Engineer: The target is ureidoglycolate lyase from Alphaproteobacteria, possibly one domain of it.

Target sequence: MNPHPKIQPLTKEAFAPFGDVIEASGDADFMINDGAAGRYHALCKVDADFKGGTPAISIFRAKRPAWPVRLTLLERHPLGSQAFMPLSNHEWLAVVADPVDKPTIDNIHIFRATGSQGVQYARGTWHHPLVIVEPSQDFLVVDRCVFGDGDTNNLEECALPNGGLALELG

Starting minibinder sequence: MDDLSNENIKKVLEKYKGLDASLIRFSNGSKGILAYDKEEEIYKATLFTKDGEYLFEMQVKKLEDFEDFIKDRMGLEIEEVERLN

All the structures here, and every verdict on a mutation, come from a structure prediction model and its score for the interface; no experiment has confirmed any of them.

The first mutation is glutamate 57 to alanine, in strand 4 of the binder, made on the starting design. How does it fare?

Analyst: It is predicted to be beneficial, so Ala57 enters the current lead. In the starting design, Glu57 hydrogen-bonds to the target's Asp98 through its backbone, contacts Asp98 and Val100, and hydrogen-bonds to Asn107. It also holds a negative charge close to Asp98, which is negative too. Ala57 keeps the backbone hydrogen bond and gives up the rest, and the neighboring Met58 loses its packing against Pro99. Relief from the repulsion between like charges probably outweighs those losses.

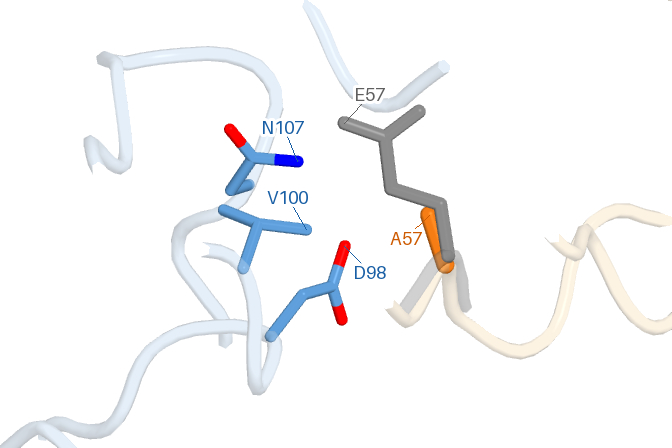
Glutamate 57 to alanine, with the old side chain in gray, the new one in orange and the target's Asp98, Val100 and Asn107 in blue. Dashes in these pictures mark polar contacts in a single prediction; the description keeps to bonds found in a majority of the models.

Engineer: The next step moves to helix 2 of the binder: phenylalanine 69 to isoleucine. What happens?

Analyst: This one underperforms the current lead in silico, and Phe69 stays. Phe69 rests against the target's Pro17, whereas Ile69 has no lasting contact with the target. Both side chains are hydrophobic, so the likely difference is size and shape: the aromatic ring reaches a proline that the smaller isoleucine does not.

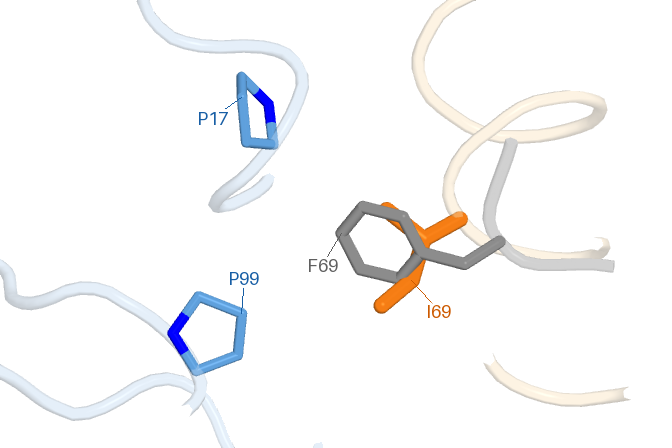
Phenylalanine 69 to isoleucine, shown with the target's Pro17 and Pro99.

Engineer: Back in strand 4, consider methionine 58 to tyrosine.

Analyst: Tyr58 outperforms Met58 in silico and is carried forward. In the current lead, Met58 makes only marginal contact with the target's Pro99 and Val100. Tyr58 packs properly against Pro99. A plausible reason is that the larger, aromatic side chain offers the proline more surface.

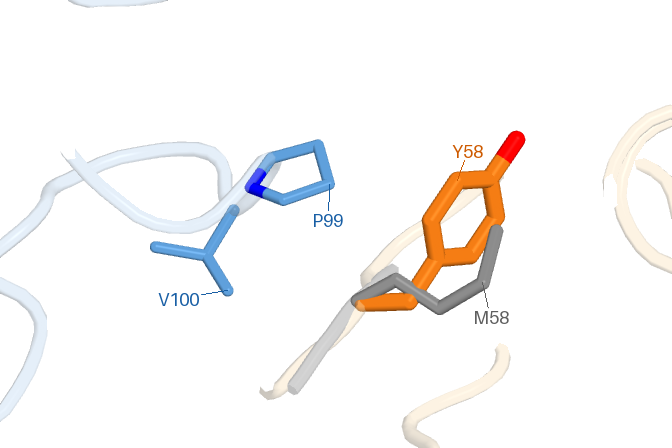
Methionine 58 to tyrosine, shown with the target's Pro99 and Val100.

Engineer: Tyrosine 54 to histidine comes next, in the loop just before that strand. Does the current lead change?

Analyst: No. The mutation is predicted to be deleterious, so Tyr54 is kept. Tyr54 packs against the target's Met1 and Asn2 and hydrogen-bonds to Asp98. His54 retains only a glancing contact with Asp98, and the binder's Lys15 loses its own contact with Met1. Histidine is smaller than tyrosine, which may be why it cannot cover the same ground.

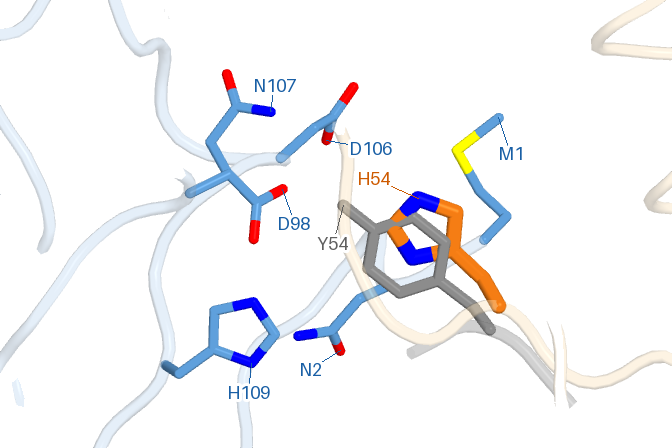
Tyrosine 54 to histidine, shown with target residues including Met1, Asn2, Asp98 and His109.

Engineer: What about glutamine 59 to tryptophan, at the far end of the strand 4 contact stretch?

Analyst: It is predicted to be strongly deleterious, and the current lead is unchanged. Gln59 pairs backbone to backbone with the target's Pro99, packs against Val100, and uses its side chain to hydrogen-bond to the backbone of Asp101. With Trp59 the model finds no placement it trusts, so there are no new contacts to interpret. Tryptophan is much bulkier and less polar than glutamine, and is probably a poor substitute in that role.

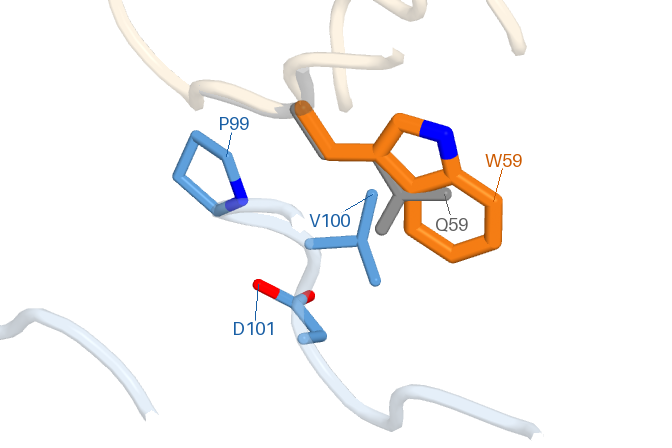
Glutamine 59 to tryptophan, shown with the target's Pro99, Val100 and Asp101.

Engineer: Position 57 now holds alanine. The step here is alanine 57 to tyrosine.

Analyst: Tyr57 underperforms by a wide margin in silico, and Ala57 remains. The alanine sits against the target's Asp98 and hydrogen-bonds to it through its backbone. Once tyrosine is there, the predicted complex is no longer reliable enough to read. Bulk is the likely problem, since this side chain is far larger than alanine.

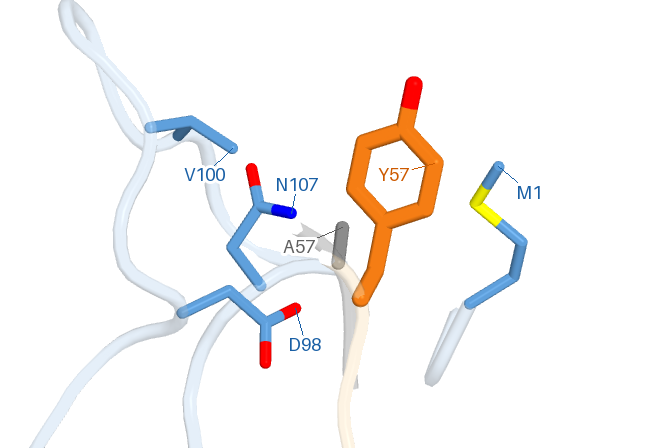
Alanine 57 to tyrosine, shown with target residues including Met1, Asp98, Val100 and Asn107.

Engineer: Position 69 comes up again, this time as phenylalanine 69 to tyrosine, which keeps the ring and adds a hydroxyl.

Analyst: The change is predicted to be deleterious, and Phe69 stays in place. Tyr69 trades the packing against Pro17 for a side-chain hydrogen bond to that residue's backbone. Elsewhere, Tyr54 gains contact with the target's His109 and Phe56 with Pro99, while Arg73 and Met74 both lose contact with Ala16. The new hydrogen bond apparently does not pay for the lost hydrophobic packing.

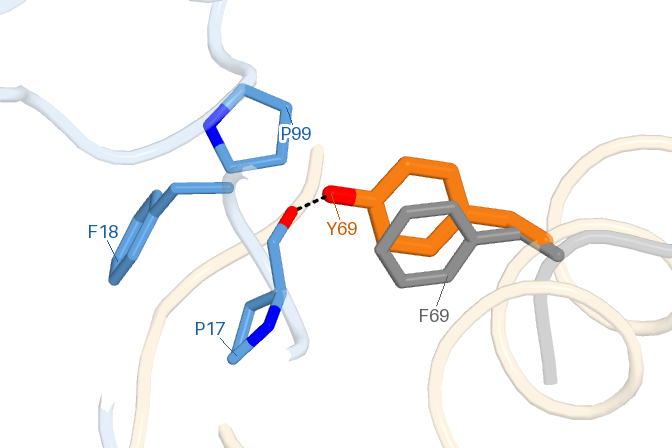
Phenylalanine 69 to tyrosine, shown with the target's Pro17, Phe18 and Pro99.

Engineer: Now leucine 55 to histidine, at the start of strand 4.

Analyst: His55 is predicted to be beneficial and joins Ala57 and Tyr58 in the current lead. Leu55 only grazes the target's Asp98 and His109. His55 instead hydrogen-bonds through its side chain to the backbone of Ala14 and packs against Pro17. Tyr54 also gains packing on His109, and Phe56 on Pro99. The polar ring can offer both a hydrogen bond and a packing surface, which leucine cannot, and that probably explains the gain.

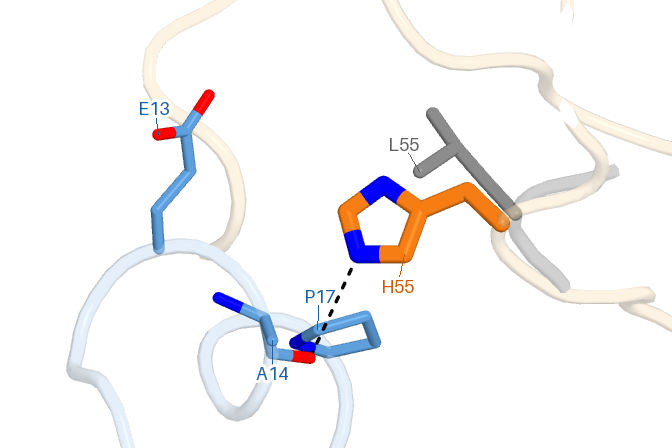
Leucine 55 to histidine, shown with the target's Glu13, Ala14 and Pro17.

Engineer: The neighboring residue is next: phenylalanine 56 to lysine.

Analyst: Lys56 is predicted to be highly deleterious, so Phe56 is retained. The phenylalanine packs between two target prolines, Pro17 and Pro99. With lysine, the model cannot settle on a dependable pose. A charged side chain is likely a poor replacement for an aromatic one against such nonpolar partners.

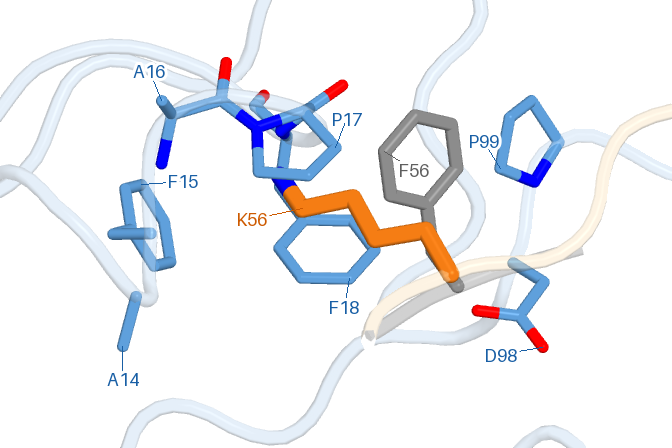
Phenylalanine 56 to lysine, with the variant laid onto the earlier design's pose near target residues including Pro17 and Pro99.

Engineer: In helix 1 of the binder, lysine 11 to glycine. Does it matter?

Analyst: It is predicted to be neutral, and the current lead keeps Lys11. Neither the lysine nor the glycine holds a steady contact with the target, which fits the lack of any real change.

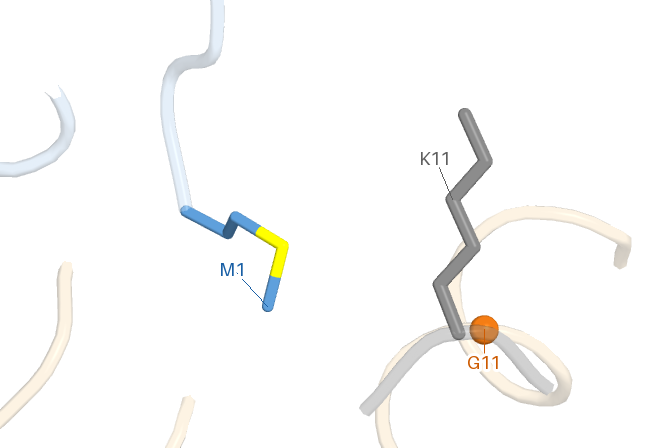
Lysine 11 to glycine, shown with the target's Met1.

Engineer: Alanine 57 to tyrosine returns, now with His55 present in the current lead. Is the verdict different?

Analyst: It is the same: strongly deleterious by prediction, and Ala57 stays. The alanine still has its backbone hydrogen bond to Asp98 and its packing there, and the tyrosine variant again lacks a trustworthy pose. The new histidine next to Tyr58 does not make the larger side chain acceptable, so excess size remains the likeliest explanation.

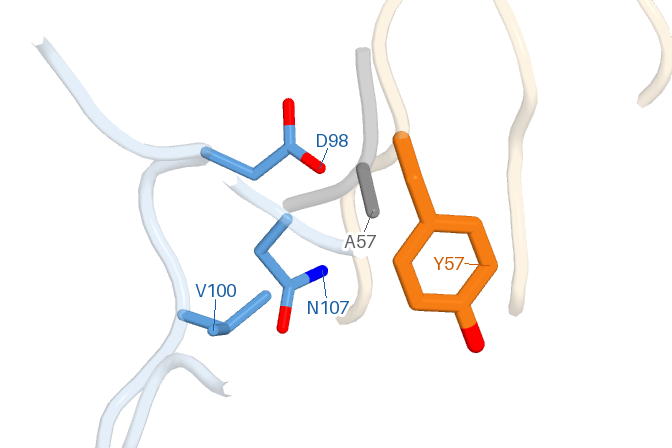
Alanine 57 to tyrosine on the lead carrying His55, shown with the target's Asp98, Val100 and Asn107.

Engineer: And lysine 11 to threonine?

Analyst: Again the prediction is neutral, and Lys11 is kept. Threonine, like lysine and glycine, makes no steady contact with the target. Arg73 picks up packing against Pro17, but this brings no clear benefit. Position 11 seems to lie outside the working interface.

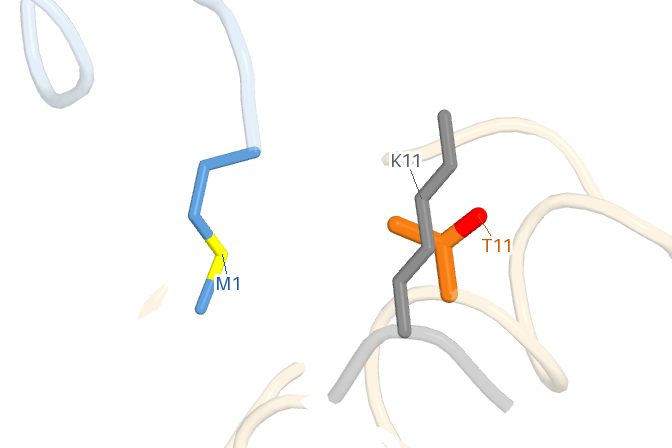
Lysine 11 to threonine, shown with the target's Met1.

Engineer: Phenylalanine 69 to tyrosine is also repeated on the lead with His55.

Analyst: This time it falls far behind the current lead in silico, a larger deficit than before, and Phe69 remains. The exchange at the site is the same: packing on Pro17 gives way to a side-chain hydrogen bond to the Pro17 backbone. That supports the inference that hydrophobic packing matters more here, though the contacts do not show why the penalty has grown.

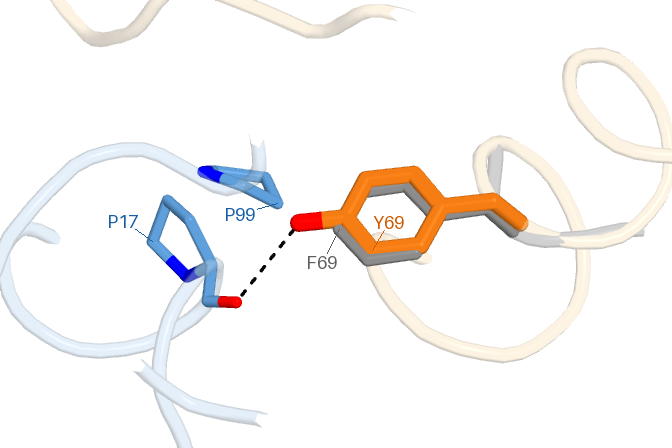
Phenylalanine 69 to tyrosine on the lead carrying His55, shown with the target's Pro17 and Pro99.

Engineer: Tyrosine 58 to valine tests the residue introduced earlier.

Analyst: Val58 is predicted to be neutral, roughly level with Tyr58, and the current lead stays as it is. Both side chains pack against Pro99. With valine, Phe69 also gains contact with Pro99 and Arg73 with Pro17. Aromaticity therefore looks unnecessary at 58; a nonpolar surface against Pro99 may be enough.

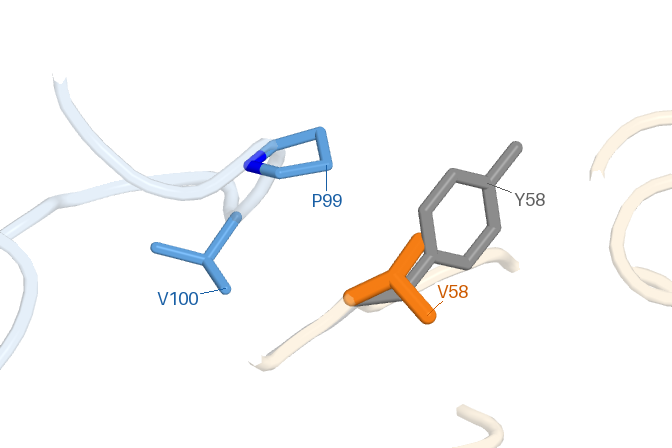
Tyrosine 58 to valine, shown with the target's Pro99 and Val100.

Engineer: Glutamine 59 to asparagine is a much gentler change than tryptophan was. How does it do?

Analyst: It is still predicted to be severely deleterious, and Gln59 is kept. Asn59 holds its packing on Val100 but loses both the backbone pairing with Pro99 and the side-chain hydrogen bond to the backbone of Asp101. Asparagine has the same amide group on a shorter side chain, so reach is probably part of the problem.

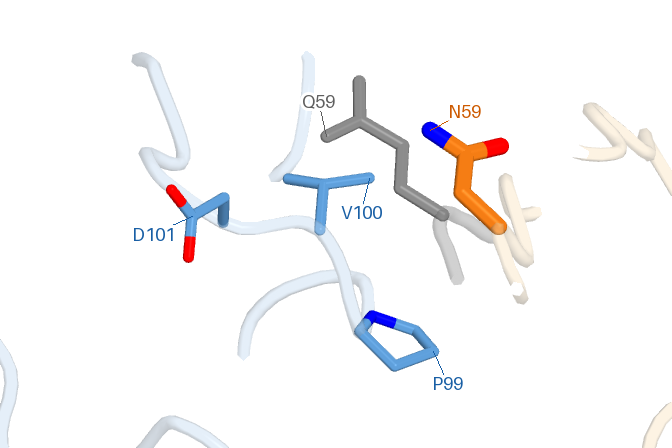
Glutamine 59 to asparagine, shown with the target's Pro99, Val100 and Asp101.

Engineer: In helix 2, methionine 74 to glutamate.

Analyst: Glu74 underperforms heavily in silico, leaving Met74 in the lead. Methionine packs on the target's Ala16 and Pro17, and no credible arrangement is predicted for the glutamate. Placing a negative charge against two nonpolar residues is the probable fault.

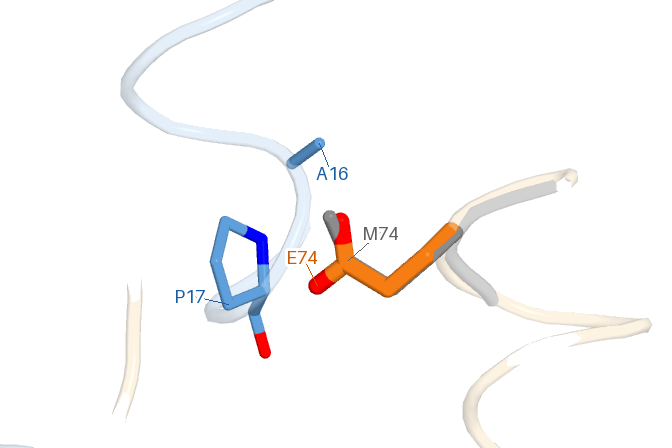
Methionine 74 to glutamate, with the variant laid onto the earlier design's pose near the target's Ala16 and Pro17.

Engineer: Isoleucine 42 to asparagine, in strand 3?

Analyst: Predicted neutral, with Ile42 retained. Both residues touch the target's Asp101 only lightly, so there is little interaction to gain or lose.

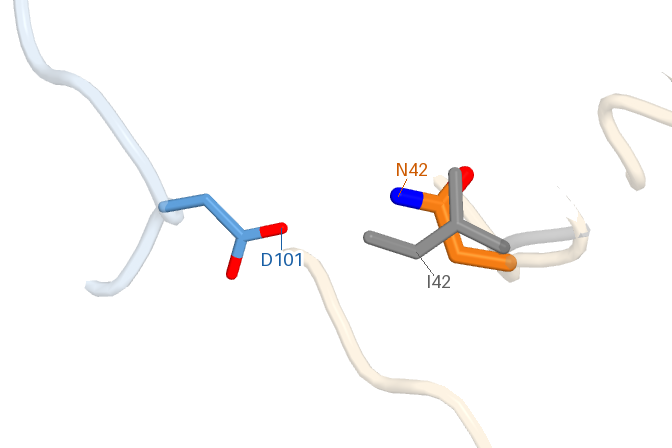
Isoleucine 42 to asparagine, shown with the target's Asp101.

Engineer: Then arginine 73 to serine, in helix 2.

Analyst: The prediction is strongly deleterious, and Arg73 stays. Its side chain hydrogen-bonds to the backbones of Ala16 and Gly19, packs on Gly19 and forms a salt bridge with Asp20. The serine variant yields no pose worth reading. Serine is short and uncharged, so it cannot replace that salt bridge.

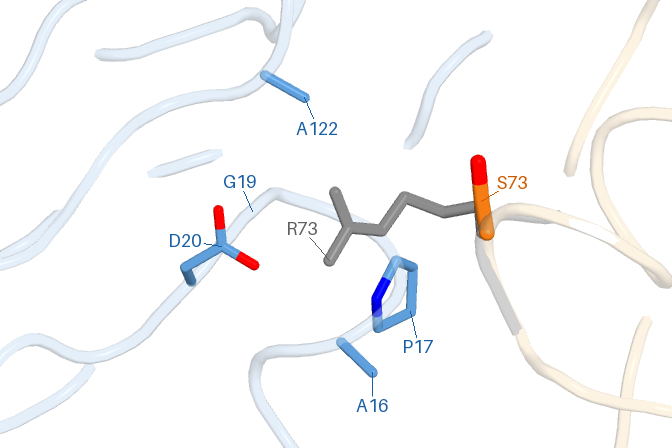
Arginine 73 to serine, with the variant laid onto the earlier design's pose near target residues including Ala16, Gly19 and Asp20.

Engineer: Which design is best overall?

Analyst: The lead carrying Ala57, Tyr58 and His55, which is predicted to be far better than the starting design, with a confident interface.

Final sequence: MDDLSNENIKKVLEKYKGLDASLIRFSNGSKGILAYDKEEEIYKATLFTKDGEYHFAYQVKKLEDFEDFIKDRMGLEIEEVERLN

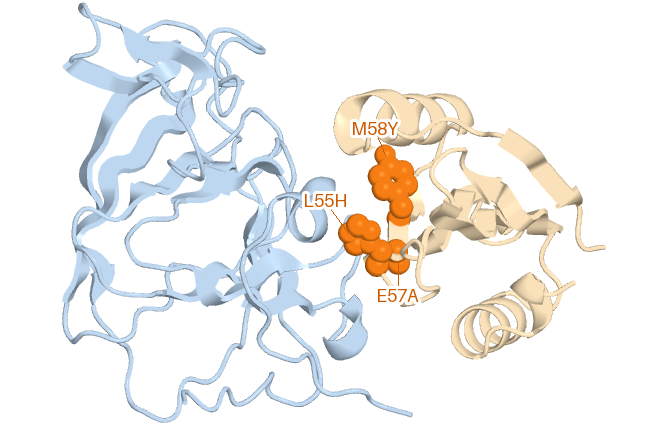
The whole final complex, with the target in pale blue, the binder in pale orange and the side chains that differ from the start as orange spheres.

Engineer: So what does this target want from a binder?

Analyst: The predictions favor a strand and a helix working together. Along the strand, position 57 wants something small and uncharged beside Asp98: glutamate is worse than alanine, and tyrosine fails twice. Position 56 favors an aromatic residue between Pro17 and Pro99, not a charged one. Position 58 suits tyrosine or valine against Pro99. Position 55 favors histidine over leucine, and position 59 favors glutamine, with both a larger and a shorter replacement doing badly. In the loop, tyrosine 54 is preferred to histidine.

On the helix, position 69 calls for phenylalanine against Pro17; isoleucine loses the contact, and tyrosine's hydrogen bond does not compensate. Position 74 favors nonpolar methionine over glutamate, and position 73 favors arginine, which can pair with Asp20. Positions 11 and 42 tolerate the changes tried. The things to avoid are negative charge near Asp98, charge against the Ala16, Pro17 and Pro99 surface, and bulk at 57. Only a few side chains are tried at each position, so these remain computed preferences, not rules.